Student: The target is a YhcH/YjgK/YiaL family protein from Seleniivibrio: MAIVTVLDELINACADETVKKYLLSLKDEKSDAVRRIRSFSQPTFERFQITDSIFAIEQSFDTKDRELCFFESHRNYIDIQIIIDGSEQMELCRIEKLETDVPFDAGKDLIKYKLTDNASKLAFSGFDCAVYFPADAHLCVAKLGETSTVYKTVLKVPADGTFQAIFPNTFA

The starting nanobody, numbered sequentially along its chain, is: QLQLVESGGGLVQAGGSMRLSCAASGSIIGYETGWHRQAPGKQRELVAAIRNDRIVYDDSVKGRFTISRDNTKNTVYLQMNSLKVEDTAVYYCARDPDYIPFLFYWGQGTQVTVSS

Modelled complex:
Amino acid sequence: MAIVTVLDELINACADETVKKYLLSLKDEKSDAVRRIRSFSQPTFERFQITDSIFAIEQSFDTKDRELCFFESHRNYIDIQIIIDGSEQMELCRIEKLETDVPFDAGKDLIKYKLTDNASKLAFSGFDCAVYFPADAHLCVAKLGETSTVYKTVLKVPADGTFQAIFPNTFA
Amino acid sequence: QLQLVESGGGLVQAGGSMRLSCAASGSIIGYETGWHRQAPGKQRELVAAIRNDRIVYDDSVKGRFTISRDNTKNTVYLQMNSLKVEDTAVYYCARDPDYIPFLFYWGQGTQVTVSS
Repeated sequence: MAIVTVLDELINACADETVKKYLLSLKDEKSDAVRRIRSFSQPTFERFQITDSIFAIEQSFDTKDRELCFFESHRNYIDIQIIIDGSEQMELCRIEKLETDVPFDAGKDLIKYKLTDNASKLAFSGFDCAVYFPADAHLCVAKLGETSTVYKTVLKVPADGTFQAIFPNTFA
Repeated sequence: QLQLVESGGGLVQAGGSMRLSCAASGSIIGYETGWHRQAPGKQRELVAAIRNDRIVYDDSVKGRFTISRDNTKNTVYLQMNSLKVEDTAVYYCARDPDYIPFLFYWGQGTQVTVSS
């Protein structure tokens, strides 16, 4: 079941010291992480390894018309999406309610789905967070009203019990 | 690597028409494909894009430009009618990547010049 929260709650719930240090760094404008992310020319997509099994996709982009977006899901990873700055509309829908558009690509860990109007719409801004599990299809990059430049990071956590180990009692 | 090959650019008088084509070396089904343009001294901007049955046009081209596709040929077209001098730009074909909805594979671009 998807989680909508804020960065401070993720930090407080985190039991892994390496992941917690990364999350804390996102609040510090002088940290290596924030300096990397804010230095990006739009659009940018960059992988950063956090632990042996957990990495982040650090990114910046301009939001776009919802009509050009898509729903996606992942089988092998849980997304922890964290807005650093900017405004973004995300959307949430269970995978069983969606029509597949591009079948599962094992190399990308990705299924794409056709757009639907029957999804939960979420307004995100600085330090808002979402956790999307494999059954949580999500649409990202849509503009919230007007076009916004978004700086964000997406932690990819193996869907093998690792999330529950890192967040043992707060989100279970 | 996905390759995108544009054709159809050139010189045209204001009020004229031109059709651009973009042939992709891979599938366009389920992806965003479209056209962006960059005029001298300006940032690259979206002109028109299509994903499945949904189409978006920049306001400056609505009613004058039409995007279409042929999925069996992996080809995207831009029909440009009632061309204006301000439509002068390099036009780039784009298709989004597999999992990153804000990055694109780009063609080399084709110059469109509209003379008065």

Where does it sit?

Tutor: On a site combining the target's hydrophobic F45, F61, L68, F70 and V141 with its charged K64, E67, D101, K108 and K112. All structures and outcomes here are computed, not measured in a laboratory.

Student: How does binding shift, if at all, with R54I?

Tutor: It is predicted to shift downward. In CDR2, R54 lies against target E67 and L115. Isoleucine reaches only E67, and binder R51 loses its contacts with target L68.

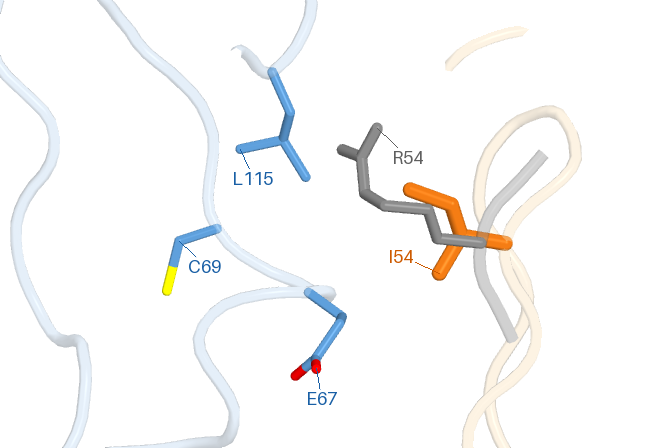
R54I beside target E67 and L115, with the old side chain gray, the new one orange and target residues blue. In every panel, a dashed line is a polar contact in that particular model; the discussion ignores those that don't recur across predictions.

Student: True or false: A49F+I50W+D98Y would boost affinity.

Tutor: False; predicted affinity drops sharply. In CDR2, A49 rests on target L68 and I50 grazes it, while D98 in CDR3 forms a salt bridge with target K108. Added bulk or lost charge may be responsible, but the variant cannot be placed reliably.

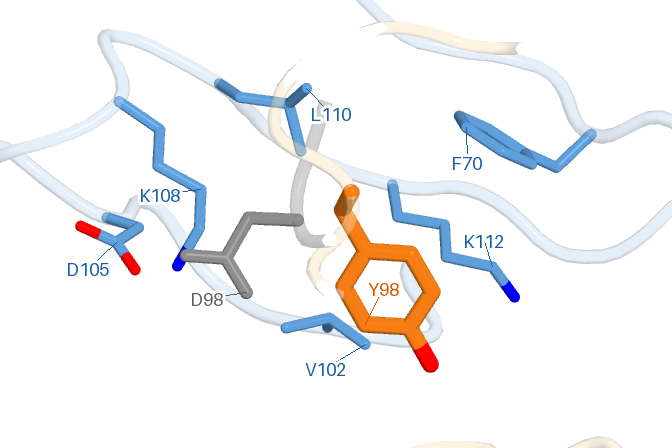
D98Y near target D105, K108 and K112.

Student: Is binding impaired by G30Y+V56R?

Tutor: Yes, severely, in the prediction. G30 in CDR1 skims target D101 and K112, and V56 in CDR2 meets target D65 and L68. The larger replacements may crowd the interface, though no dependable pose emerges to show it.

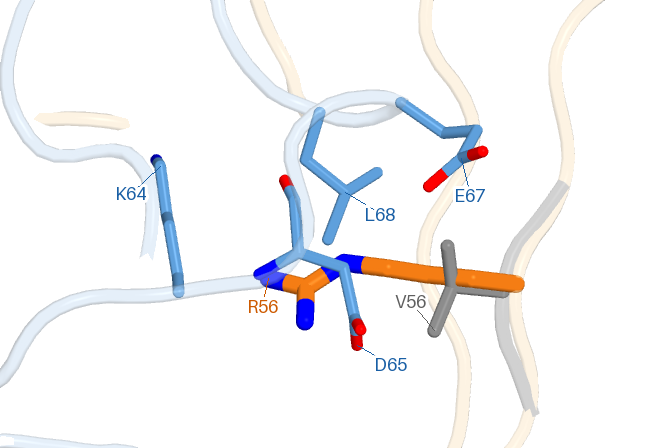
V56R laid onto the parent's pose, near target D65 and L68.

Student: Tighter or looser binding after F102L?

Tutor: Looser, as modelled. F102 in CDR3 nestles among target P43, F45, Q59, F61 and V141. Leucine picks up K64 but loses F45 and Q59, suggesting that the broad ring fills this patch better.

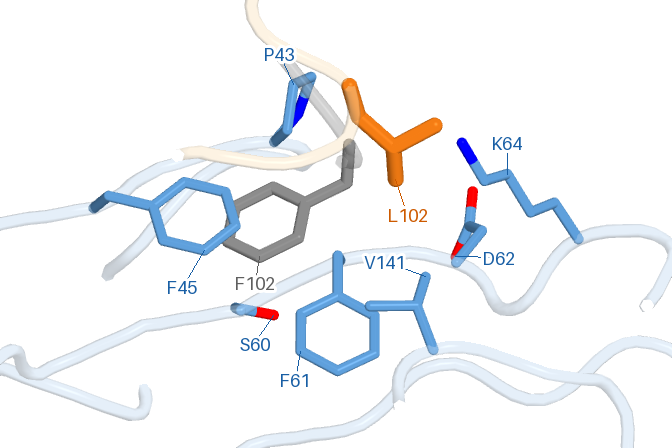
F102L among target P43, F45, F61 and V141.

Student: Which way does D96E+P101Q move binding?

Tutor: Upward, by prediction, so this becomes the parent sequence. Both edits are in CDR3. D96 hardly reaches target K112, whereas the longer glutamate forms a salt bridge with it. Q101 keeps proline's contacts with target K64, F70 and V141, adding hydrogen bonds to K64 and the C140 backbone. Either edit, or both, could supply the gain.

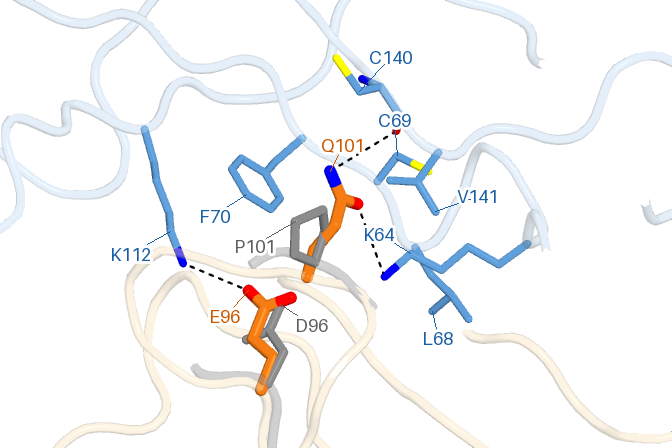
D96E+P101Q with target K64, F70, K112 and C140.

Student: True or false: R51F would raise affinity.

Tutor: False; computed affinity goes down. R51 in CDR2 hydrogen-bonds to the backbone of target L68, despite the like charges of K64 and K112 nearby. Phenylalanine still touches L68 and F70 but cannot make that bond, and binder E96 loses its salt bridge.

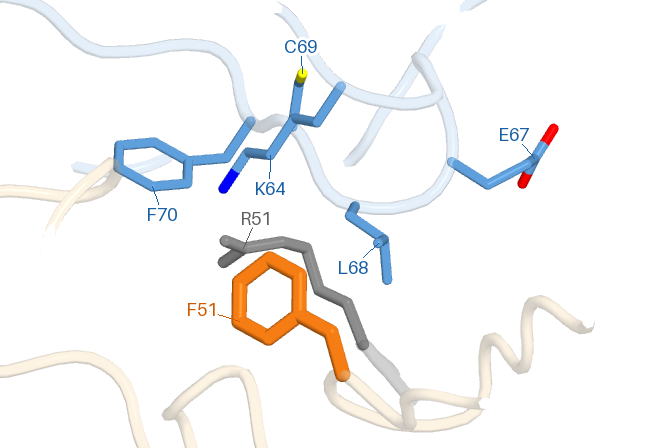
R51F beside target K64, L68 and F70.

Student: Does E32Y+A49W+Q101Y impair binding?

Tutor: Yes, a large loss is predicted, with no trustworthy pose. In the parent sequence, E32 in CDR1 forms a salt bridge with target K64, and Q101 hydrogen-bonds to that lysine. Tyrosines may disrupt this arrangement, while W49 may crowd target L68.

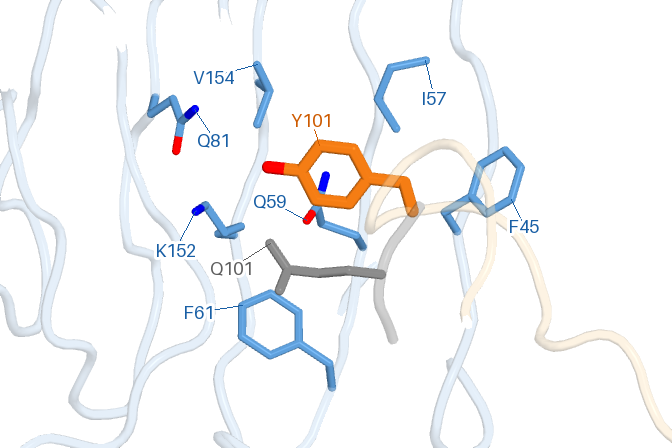
Q101Y laid onto the parent's pose, near target F45, I57, Q59 and F61.

Student: Tighter or looser with A49F+R51A+N52Y?

Tutor: Much looser, the prediction says. These CDR2 edits put bulk beside target L68 and replace the side chains that hydrogen-bond to its backbone and to target D101. The variant's placement is uncertain, and no single edit can be blamed.

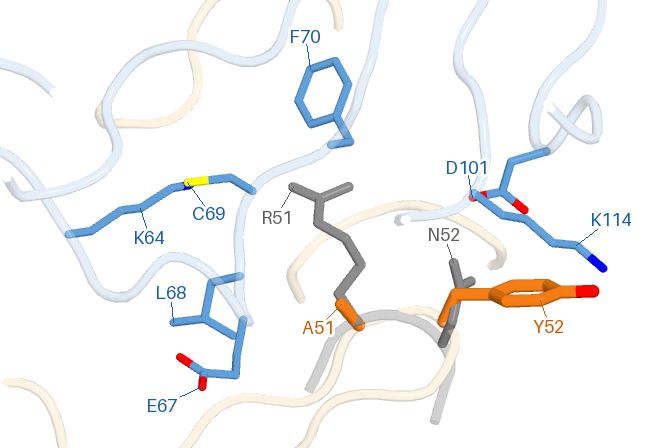
R51A+N52Y laid onto the parent's pose, near target L68, F70 and D101.

Student: Does binding shift with G30S?

Tutor: It is expected to shift upward, and the edit joins the parent sequence. Glycine only brushes target D101, V102 and K112. Serine's small hydroxyl group hydrogen-bonds to D101, which probably explains the gain.

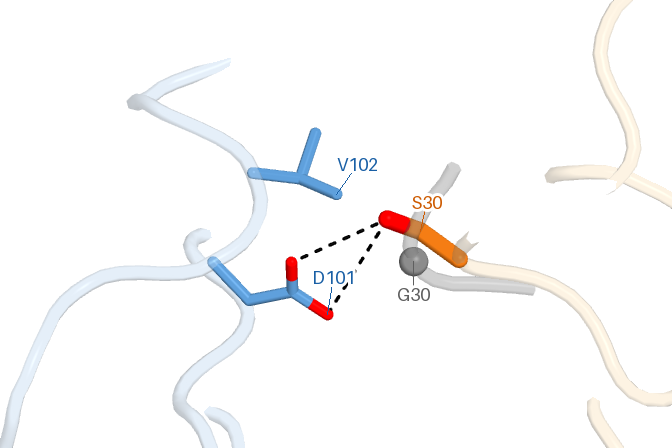
G30S beside target D101 and V102.

Student: True or false: R51M would strengthen binding.

Tutor: False; modelled affinity falls steeply. Methionine touches target L68 but loses arginine's bond to that backbone and its contact with F70. Binder S30 also lets go of target D101. As with phenylalanine, a hydrophobic side chain seems a poor substitute for a hydrogen-bond donor.

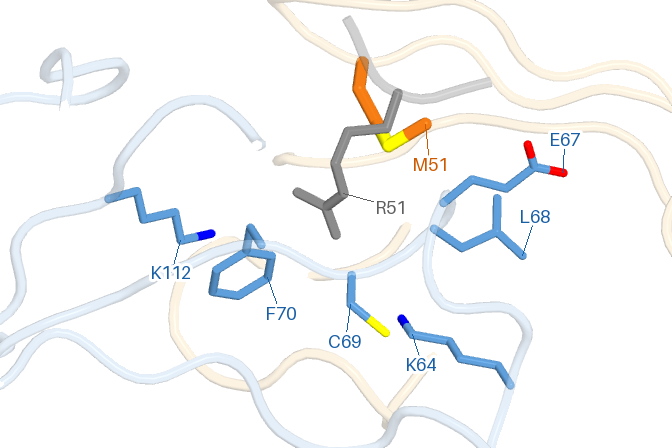
R51M near target K64, L68, F70 and K112.

Student: Is binding harmed by E96G+Q101E?

Tutor: Yes, greatly, by prediction, and no reliable pose remains. Glycine removes the salt bridge to target K112. Glutamate might seem to suit target K64, but a charge beside target F70 and V141 could be costly. The two effects cannot be separated.

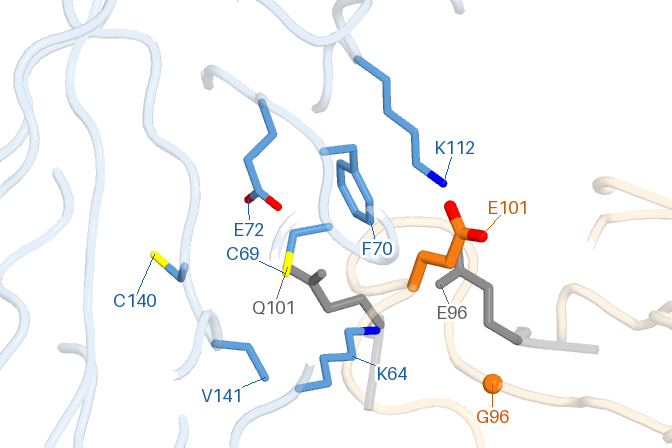
E96G+Q101E with target K64, F70, K112 and V141.

Student: Tighter or looser after Y99H+L103K?

Tutor: Looser, as computed. In CDR3, Y99 leans on target F45, while histidine meets target K108 instead. K103 retains leucine's contacts with target P43 and F45, but brings a charge that may suit that nonpolar surface poorly.

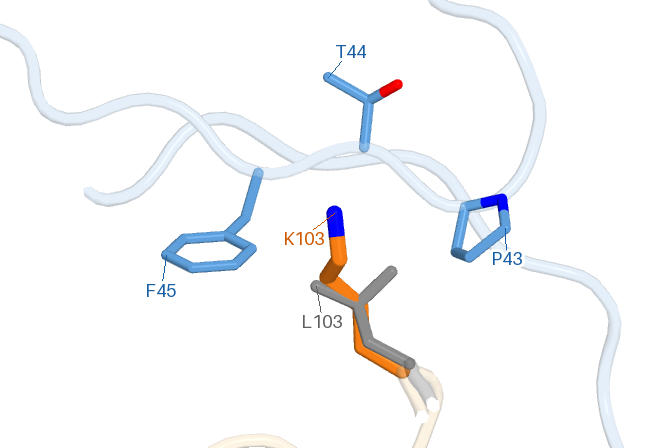
L103K beside target P43, T44 and F45.

Student: How does binding respond to R54V?

Tutor: It declines in the prediction. Here R54 hydrogen-bonds to the backbones of target E67 and C69 and touches L115. Valine, like isoleucine, meets only E67, so length and polar reach appear to matter.

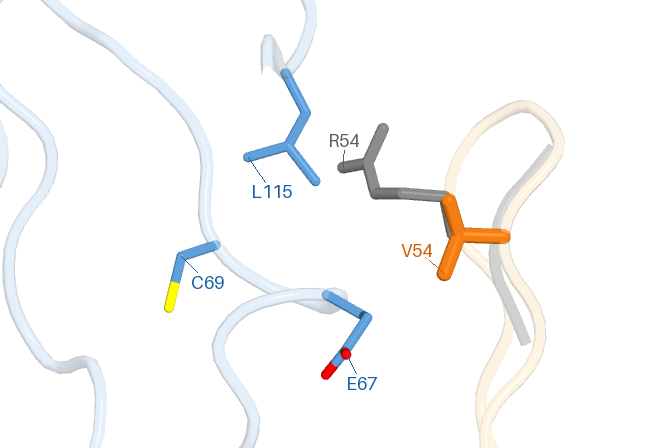
R54V near target E67, C69 and L115.

Student: True or false: P97S+Y99E+I100M would boost affinity.

Tutor: True, predicted affinity rises, making this the parent sequence. Within CDR3, methionine keeps isoleucine's contact with target F45 and extends to I57. E99 touches F45 as tyrosine does, and position 97 has no lasting target contact either way. The added hydrophobic reach may help, but it is not tested alone.

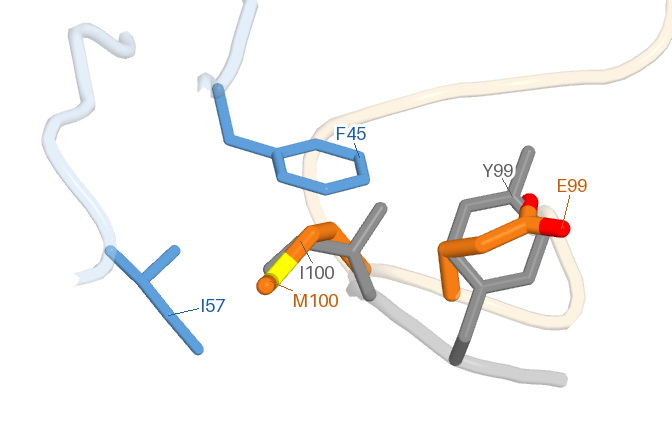
Y99E+I100M beside target F45 and I57.

Student: Is binding impaired by S97P+M100L?

Tutor: Yes, it is predicted to weaken. The restored proline only grazes target K112, while leucine keeps target F45 but misses I57. That fits a role for methionine's reach, although several salt bridges also rearrange.

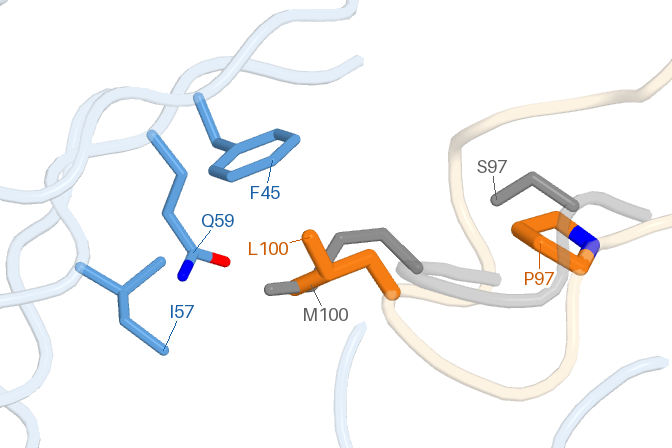
S97P+M100L with target F45, I57 and Q59.

Student: Tighter or looser with Q101I+F102L?

Tutor: Looser, as modelled. Isoleucine stays against target K64, F70 and V141 but loses the hydrogen bonds to K64. Leucine trades target T44 and Q59 for P43, F45 and K64. The new packing apparently fails to repay those losses.

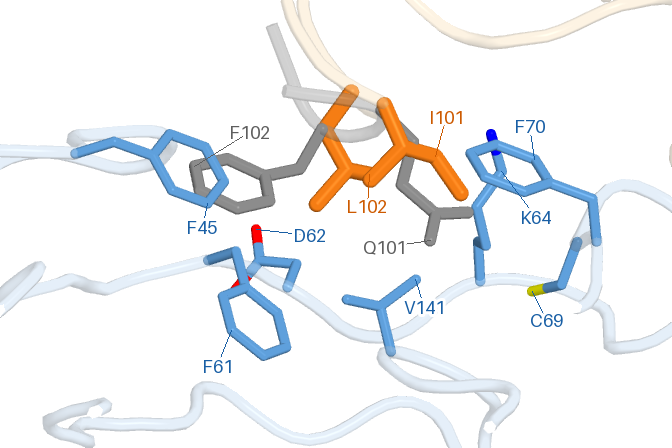
Q101I+F102L among target F45, F61, K64, F70 and V141.

Student: Which design ranks highest overall?

Tutor: The one carrying G30S+D96E+P97S+Y99E+I100M+P101Q. It has a confidently modelled interface and is predicted to bind far better than the start: QLQLVESGGGLVQAGGSMRLSCAASGSIISYETGWHRQAPGKQRELVAAIRNDRIVYDDSVKGRFTISRDNTKNTVYLQMNSLKVEDTAVYYCARESDEMQFLFYWGQGTQVTVSS

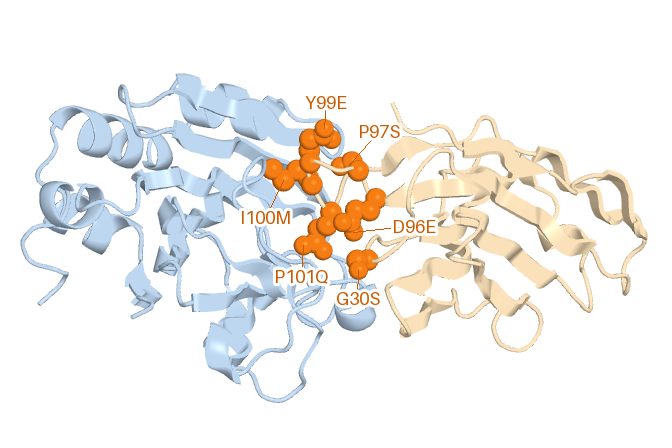
The whole final complex, with the target pale blue, the binder pale orange and side chains that differ from the start as orange spheres.

Student: So what does this target want from a binder?

Tutor: The predictions favor well-placed polar contacts alongside hydrophobic packing by CDR3. Single edits support serine at binder position 30 for target D101, arginines at 51 and 54 for the target's E67 to F70 stretch, and phenylalanine at 102 for target Q59, F61 and V141.

With less certainty, combined edits favor glutamates at 32 and 96 facing target K64 and K112, glutamine at 101 bonding to target K64, methionine at 100 spanning target F45 and I57, and leucine at 103 by target P43.

The predictions argue against hydrophobic replacements for either arginine and against leucine at 102. Position 49 is probably best kept small, since every variant with an aromatic residue there fares far worse, though always alongside other edits.